Student: The target is a tRNA(Ile)-lysidine/2-thiocytidine synthase N-terminal domain-containing protein.

Target sequence: MQLQRLLSITRKAVDEYTMIQEGDHIAVGISGGKDSLTLLYALHGLKRFYPKHFELSAVTVNLGFPDFDLEPVRKLCGSMQVPYRVVDSDIYHILFDVRRESNPCSLCAKMRKGALNQAVKEMGCNKVAYGHHMDDIIETMLLSLIFEGRFHSFSPRTYLDRMDLTVIRPLMFLNEADVIGFQHKYELPVLKKNCPVDGYTKRQYAKELVRQLNQEHPGAKERMFHAILNGNIQGWPERISHIR

Starting minibinder sequence: MYNWSIEQAERALKEFESALSYYEEEKEKGRKFDPDEPNFDDSIAETIEELKEYIEILREYLKERQ

Folding the sequences together gives this model.
């Protein structure tokens, strides 16, 4: 995928859901994965020509895990002239002290959001961008239907009242394949993950199900996403334009 | 007995409170499970209670260290 196409698709989502307004200061949470790095490229490129002016900052939360090398990300942000902050947190240490004999990995993962949102507020940002894409949204809708009995997925834009912070998802119109293609074409410095999830997960099941349905019924994935966008899902902002 | 510095405990408390705020917002919107969890089986209600437990621990720790 070419950068110009990434920017076009990203702009469409941003416009459709009013994700960026004049004077915004937007933080990008950088995990070192393909999605967060693609998001950084998309918003950095968009900033140059988007009719609303906004400031962009990048932030990584280091929860205290050993062997977490952020130098490739730091160099990338430097070359883009995007301010980059690493927030060093003692969460990993504190969880182990309290638990002693339990692996706190699940709670550590949840604490990433809290540490990120706190850092974003301290930087003076009013918005935080996450790198969820179309596949994440469809998969989460399926999981919500199967395991919650509800029509829920990642909202395009959500205001967090208690934090006074808005979450946006500018990559929501991209397929995961588009993000992988962009990653390889632009040689993004994707960091290796030290702790992959063991075994077959429900998210992997949902991903395989979508692929099977779309292979057996061409266009099914797009129709499922269309249904989500027009489903009047509780907590979702209205689309600026449904119709051409 | 914990050996956290006051600065470490104060920072952690803010981070736990931020996480609690995030999950309370998601619960108010009707979410039951954390959509970022690969197995889609972590109860948001249980996560909230666990976060509150850590917040209480940190608050008591800081109160005793004044």
């Amino acid at each position: 995928m070419q950068l110009q196409r990434l920017l076009s698709i990203t702009r469409k989502a941003v416009d459709e859901y009013t994700m960026i307004q004049e004077g915004d200061h937007i933080a990008v949470g950088i995990s070192g994965g393909k999605d967060s790095l693609t998001l950084l490229y998309a918003l950095h490129g968009l900033k140059r020509f988007y009719p609303k002016h906004f400031e962009l900052s990048a932030v990584t939360v280091n929860l205290g895990f050993p062997d977490f090398d952020l130098e490739p990300v730091r160099k990338l942000c430097g070359s883009m002239q995007v301010p980059y902050r690493v927030v060093d947190s003692d969460i990993y240490h504190i969880l182990f002290d309290v638990r002693r004999e339990s692996n706190p990995c699940s709670l550590c993962a949840k604490m990433r959001k809290g540490a990120l949102n706190q850092a974003v507020k301290e930087m003076g940002c009013n918005k935080v961008a996450y790198g969820h894409h179309m596949d994440d949204i469809i998969e989460t809708m399926l999981l919500s239907l199967i395991f919650e009995g509800r029509f829920h997925s990642f909202s395009p834009r959500t205001y967090l009242d208690r934090m006074d912070l808005t979450v946006i998802r500018p990559l929501m119109f991209l397929n995961e394949a588009d993000v992988i293609g962009f990653q390889h074409k632009y040689e993004l410095p994707v960091l290796k993950k030290n702790c992959p999830v063991d075994g077959y997960t429900k998210r992997q099941y949902a991903k395989e199900l979508v692929r099977q349905l779309n292979q057996e019924h061409p266009g099914a994935k797009e129709r499922m996403f269309h249904a989500i966008l027009n489903g009047n899902i509780q907590g979702w902002p209205e689309r600026i334009s449904h119709i051409r | 007995m914990y050996n956290w510095s006051i600065e470490q405990a104060e920072r952690a408390l803010k981070e736990f409170e931020s996480a609690l705020s995030y999950y309370e917002e998601e619960k108010e919107k009707g979410r039951k499970f954390d959509p970022d969890e690969p197995n889609f089986d972590d109860s948001i209600a249980e996560t909230i209670e666990e976060l509150k437990e850590y917040i209480e621990i940190l608050r008591e720790y800081l109160k005793e260290r004044q």

All structures and binding outcomes here are computed rather than measured.

What does the binder replacement N39D do?

Tutor: Computed binding goes up. In the binder's loop, Asn39 rests against target Thr201, whereas Asp39 hydrogen-bonds to target Ser106 and forms a salt bridge with Lys110. That charge pairing probably outweighs contacts lost elsewhere. This mutant becomes the working design.

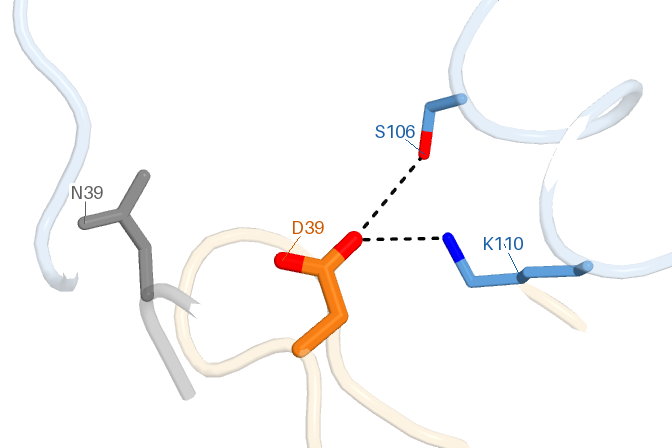
N39D beside target Ser106 and Lys110, with the old binder overlaid on the new pose, the old side chain gray, the new orange and target residues blue. The close-ups each come from a single predicted structure, whose polar contacts are dashed; the text goes by what most predictions agree on, which may be fewer bonds.

Student: What about adding E15D, A19Q and D42M?

Tutor: Predicted affinity is higher, and all three join the working design. In the first helix, Asp15 only grazes the target, while Gln19 adds a hydrogen bond to target Lys110's backbone. In the loop, Met42 trades aspartate's polar bonds for packing against target Ser106, Leu107 and Lys110. No single replacement can take the credit.

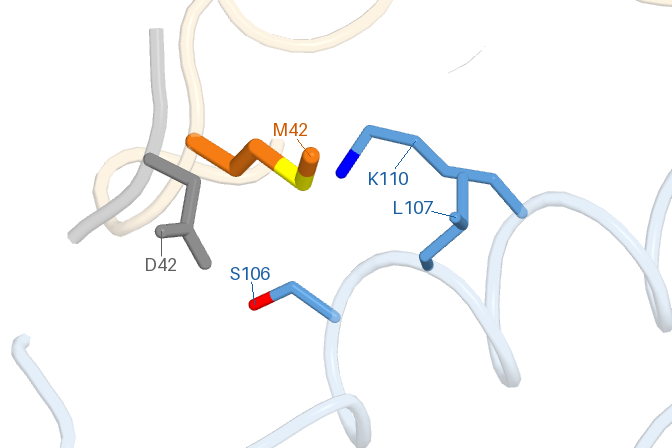
D42M with target Ser106, Leu107 and Lys110.

Student: And D15E, Q19I and Y54Q?

Tutor: This mutant is expected to reduce affinity, so the working design stays. Glu15 reaches target Ile91, but Ile19 cannot make glutamine's hydrogen bond. In the second helix, Gln54 still meets target Leu95 and Val98 but loses tyrosine's contact with Leu107. Either loss could matter.

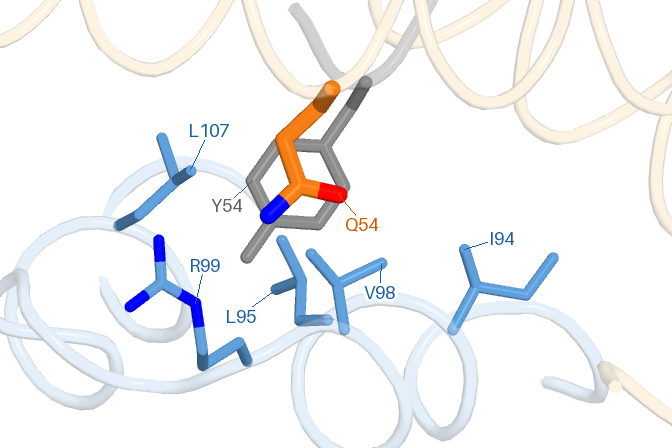
Y54Q among target Ile94, Leu95, Val98, Arg99 and Leu107.

Student: How do K32T, D36E and E53K fare?

Tutor: Computed binding is about the same, and none is kept. Binder Thr32 gains a backbone hydrogen bond to target Glu148. Glu36 in the loop retains the salt bridge to target Arg169 but not Lys113, and binder Lys53 replaces attraction to target Arg99 with like charge. These effects may be small or may offset each other.

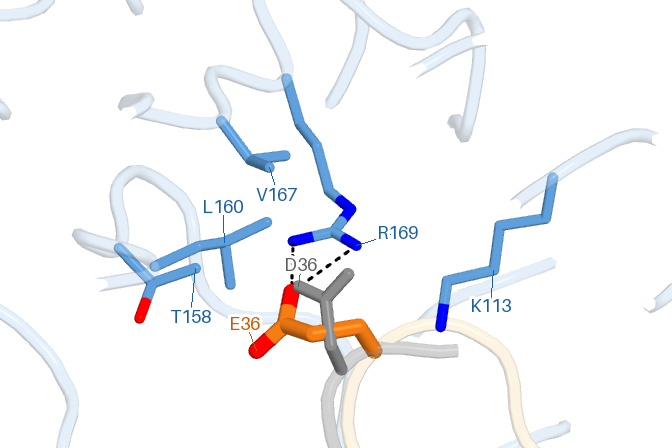
D36E near target Lys113, Leu160 and Arg169.

Student: What happens with K32I and Y54A?

Tutor: Computed binding goes down. Binder Ile32 touches target Glu148 as lysine does, but Ala54 hardly reaches the target patch of Leu95, Val98 and Leu107. Losing the tyrosine ring over that nonpolar surface is the likelier cause.

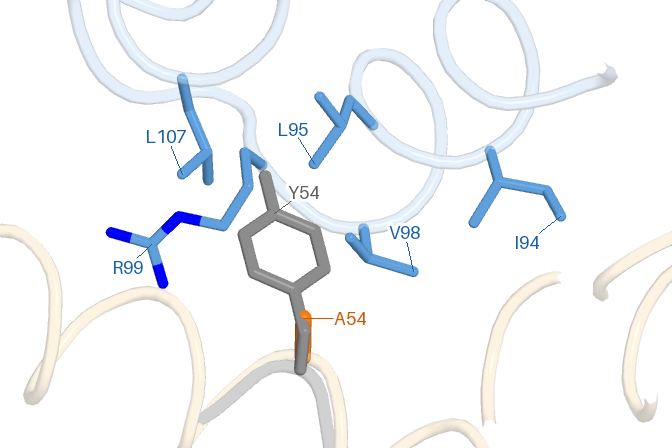
Y54A facing target Leu95, Val98 and Leu107.

Student: What about R31V, F40L and M42E?

Tutor: Predicted affinity is far lower, and the binder shifts position. Its Phe40 normally lies against target Leu143, Ser144 and Lys202, but Leu40 finds no lasting contact. Binder Glu42 leaves methionine's site for target Arg150, while Val31 has no stable partner. With the loop's contacts so rearranged, blame is hard to divide.

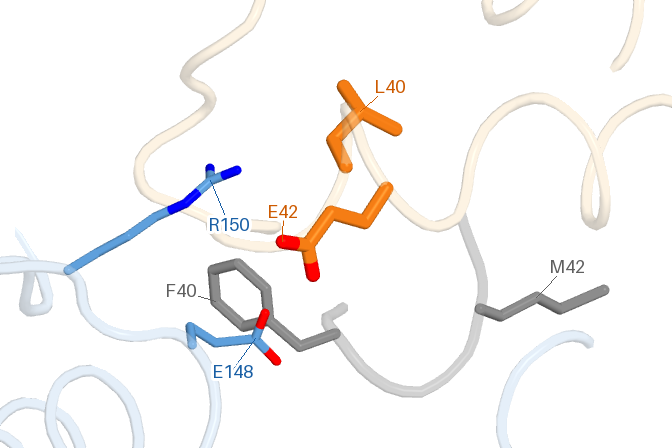
F40L and M42E near target Glu148 and Arg150, with the old binder overlaid on the new pose.

Student: What does F40I do alone?

Tutor: It is expected to reduce affinity. Binder Ile40 still touches target Leu143 and Lys202 and reaches Phe147 and Glu148, but loses the Ser144 contact and the backbone hydrogen bond to Lys202. Hydrophobicity alone seems insufficient, and a flat ring may seat the loop better than a branched chain.

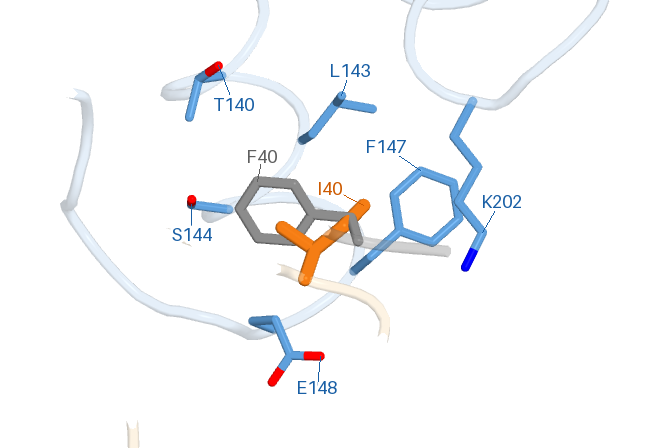
F40I among target Leu143, Ser144, Phe147, Glu148 and Lys202.

Student: And D15S, F33I and F40I together?

Tutor: Predicted affinity is lower. Binder Ser15 remains marginal, and Ile33 preserves contact with target Glu148. Binder Ile40 again lacks the hydrogen bond to target Lys202, and the accompanying replacements do not rescue it.

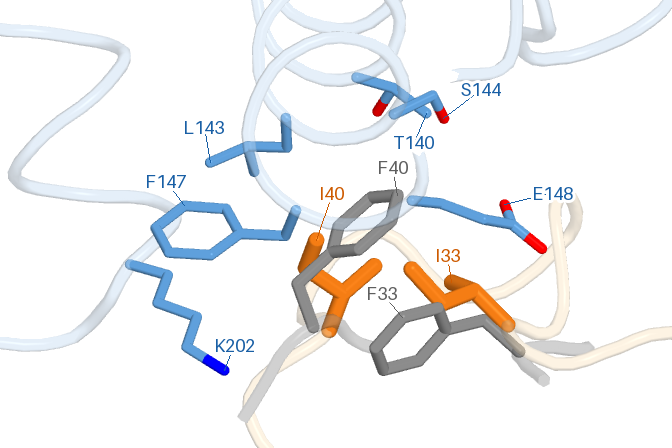
F40I and F33I with target Leu143, Phe147, Glu148 and Lys202.

Student: How does F40D fare?

Tutor: Computed binding goes down. Binder Asp40 abandons the ring's site for a salt bridge with target Lys110, and its neighbor Asp39 loses the hydrogen bond to target Ser106. The new charge pair apparently cannot replace the aromatic packing.

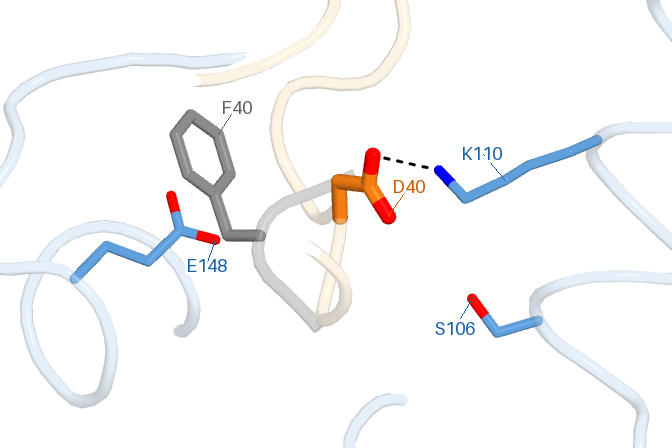
F40D near target Ser106, Lys110 and Glu148, with the old binder overlaid on the new pose.

Student: What about I57V?

Tutor: Predicted affinity is essentially unchanged. From the second helix, either side chain touches target Val98, so the extra carbon seems dispensable. The working design keeps Ile57.

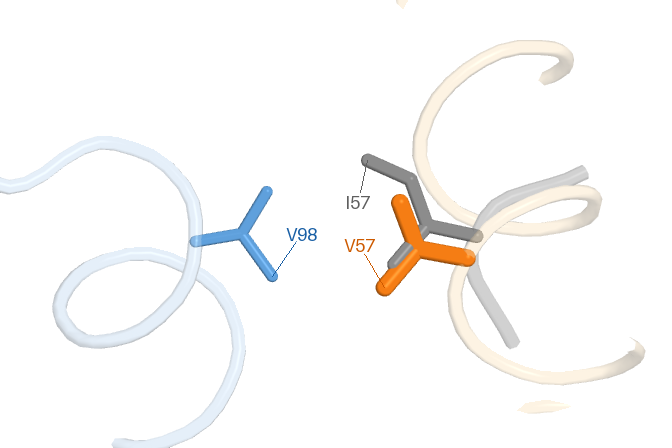
I57V beside target Val98.

Student: What comes of F40Q and M42Y?

Tutor: Computed binding goes down sharply, and the binder settles differently. Its Gln40 merely brushes target His152, while Tyr42 meets target Cys105, Ser106 and Ala109, leaving Leu107 and Lys110. Making one packing residue polar while enlarging another may unseat the loop.

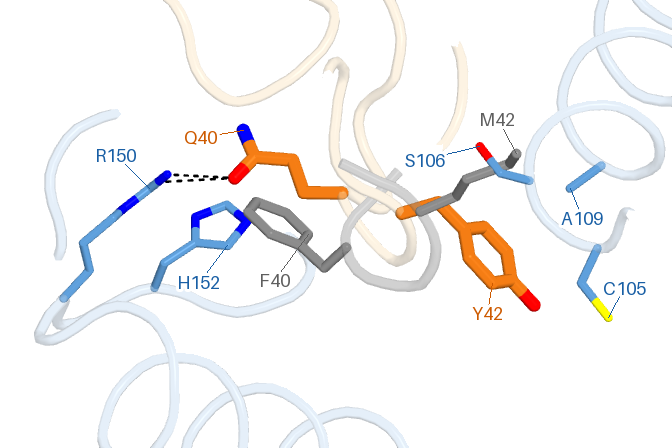
F40Q and M42Y near target Cys105, Ser106, Ala109 and His152, with the old binder overlaid on the new pose.

Student: And E25D, K32S and D36E?

Tutor: They are expected to leave affinity about the same and are not retained. Though shorter, Asp25 in the first helix still pairs with target Arg162. Binder Ser32 adds a backbone hydrogen bond to target Glu148, while Glu36 again holds target Arg169 and releases Lys113.

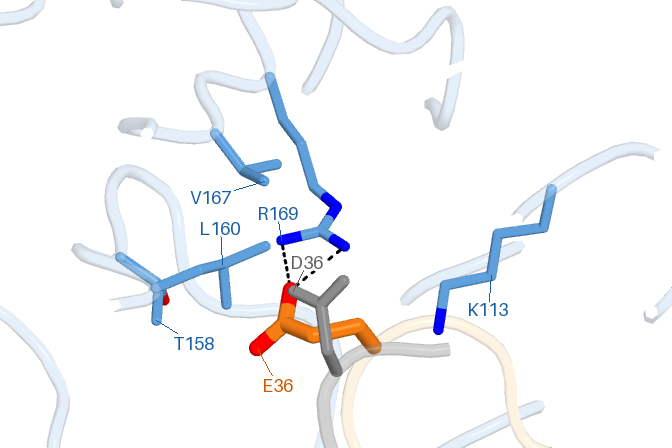
D36E with target Lys113, Leu160 and Arg169.

Student: What do D15G and R31E do?

Tutor: They are expected to enhance affinity, and both enter the working design. The loop's Arg31 sits near target Arg150, so Glu31 turns a likely repulsion into a salt bridge. Binder Phe40 also gains contact with target Phe147 and Glu148, while Gly15 gives up little. The charge reversal is a plausible cause, though it is not isolated.

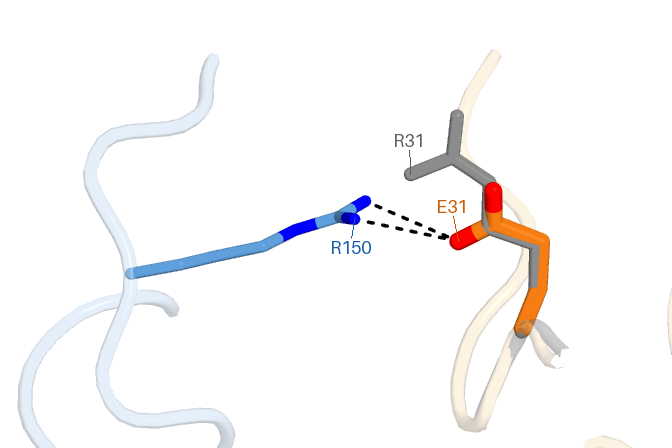
R31E beside target Arg150.

Student: What about S21D, D36E and E53I?

Tutor: Computed binding holds roughly level, so the working design stands. Binder Asp21 loses serine's hydrogen bond to target Arg162, and Ile53 loses the salt bridge to target Arg99. Binder Glu36 keeps its pairing with target Arg169, and a new hydrogen bond from binder Tyr22 to target Lys113 may offer some compensation.

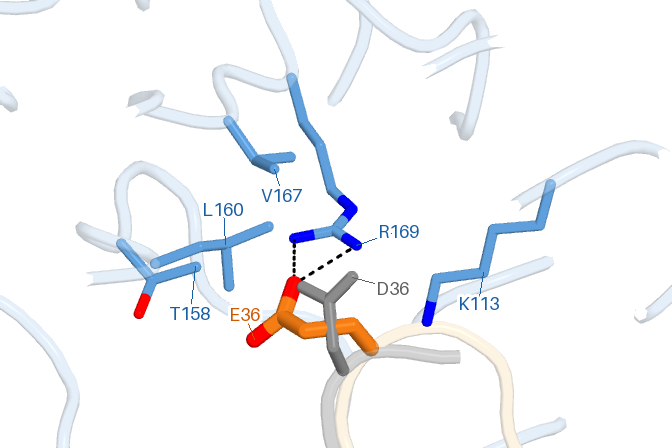
D36E among target Lys113, Thr158, Leu160 and Arg169.

Student: How about E25W, F40L and E53Q?

Tutor: Predicted affinity is lower. Binder Trp25 and Gln53 give up salt bridges to target Arg162 and Arg99, although the tryptophan hydrogen-bonds to target Asp161. Binder Leu40 stays in the ring's site but loses target Phe147 and Lys202, which again suggests an aliphatic chain fits less well.

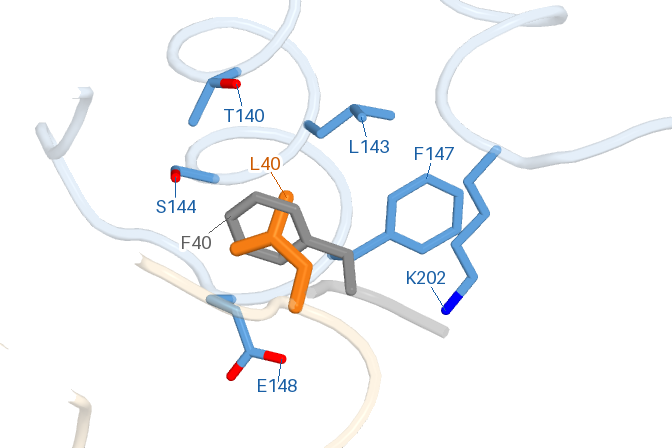
F40L with target Leu143, Ser144, Phe147, Glu148 and Lys202.

Student: And E25W, D36H and M42S?

Tutor: This mutant is expected to reduce affinity greatly. Binder His36 loses aspartate's bonds to both Lys113 and Arg169 on the target. Binder Ser42 hydrogen-bonds to target Lys110 but lacks methionine's packing, and Trp25 cannot form a salt bridge with target Arg162. The losses may add up.

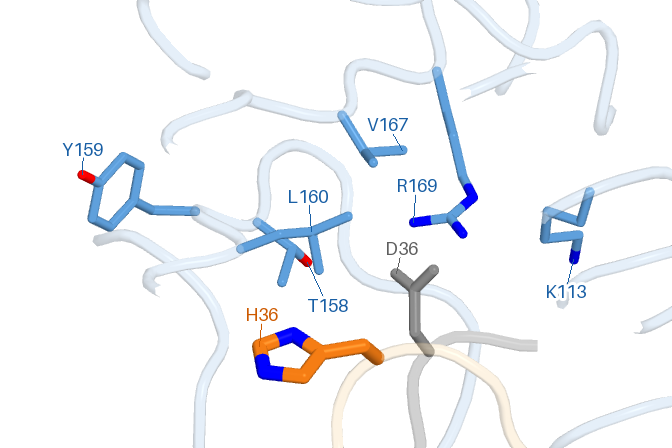
D36H near target Lys113, Thr158, Leu160 and Arg169.

Student: What does S21D do by itself?

Tutor: Computed binding hardly moves, and the first helix keeps Ser21. Aspartate loses the hydrogen bond to target Arg162 and only skims that residue, suggesting the bond contributes little. A nearby opposite charge does not guarantee a salt bridge.

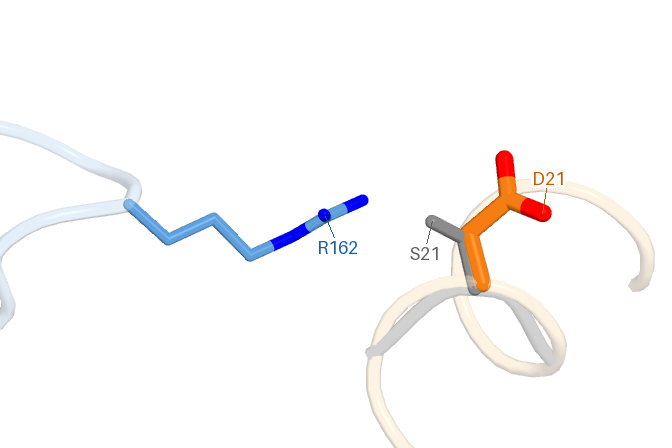
S21D beside target Arg162.

Student: What about G15V and Y23E?

Tutor: Predicted affinity is lower. Binder Val15 gains packing against target Ile91 and Met111, but Glu23, in the same helix, scarcely reaches target Lys110, where tyrosine rests. Binder Gln19 and Asp39 also lose their bonds to that lysine, which may outweigh the added packing.

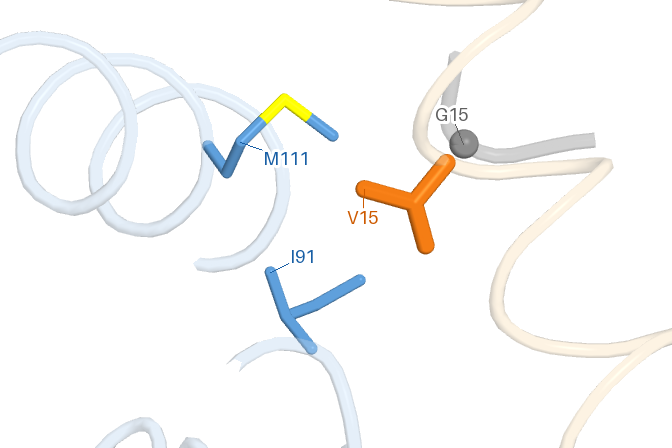
G15V with target Ile91 and Met111.

Student: Which design comes out best overall?

Tutor: The working design carrying E15G, A19Q, R31E, N39D and D42M relative to the start. Its predicted affinity is far higher than the starting binder's, and its interface is modeled with confidence.

Final sequence: MYNWSIEQAERALKGFESQLSYYEEEKEKGEKFDPDEPDFDMSIAETIEELKEYIEILREYLKERQ

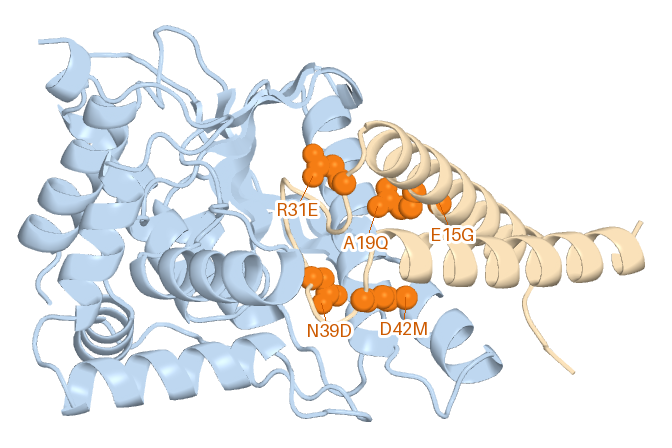
The whole final complex, with the target pale blue, the binder pale orange and side chains that differ from the start as orange spheres.

Student: So what does this target want from a binder?

Tutor: The predictions favor a loop that combines nonpolar packing with well-placed acids. Binder Phe40 lies against target Leu143, Phe147 and Lys202, and flexible Met42 against target Ser106, Leu107 and Lys110. Binder Glu31, Asp36 and Asp39 pair with target Arg150, Arg169 and Lys110 respectively, and glutamate appears tolerable at position 36.

On the binder's helices, they favor aromatic Tyr54 over target Leu95, Val98 and Leu107, with hydrogen-bonding Gln19 and aromatic Tyr23 at target Lys110. Binder Trp4 and Phe16 cover the surface around target Ile94, though no mutant tests them. Binder positions 21, 32, 53 and 57 look more forgiving.

The predictions argue against aliphatic or polar replacements for binder Phe40. From combined mutants, they also disfavor shrinking Tyr54, replacing Met42, removing the acid at position 36 and disturbing the bonds around target Lys110.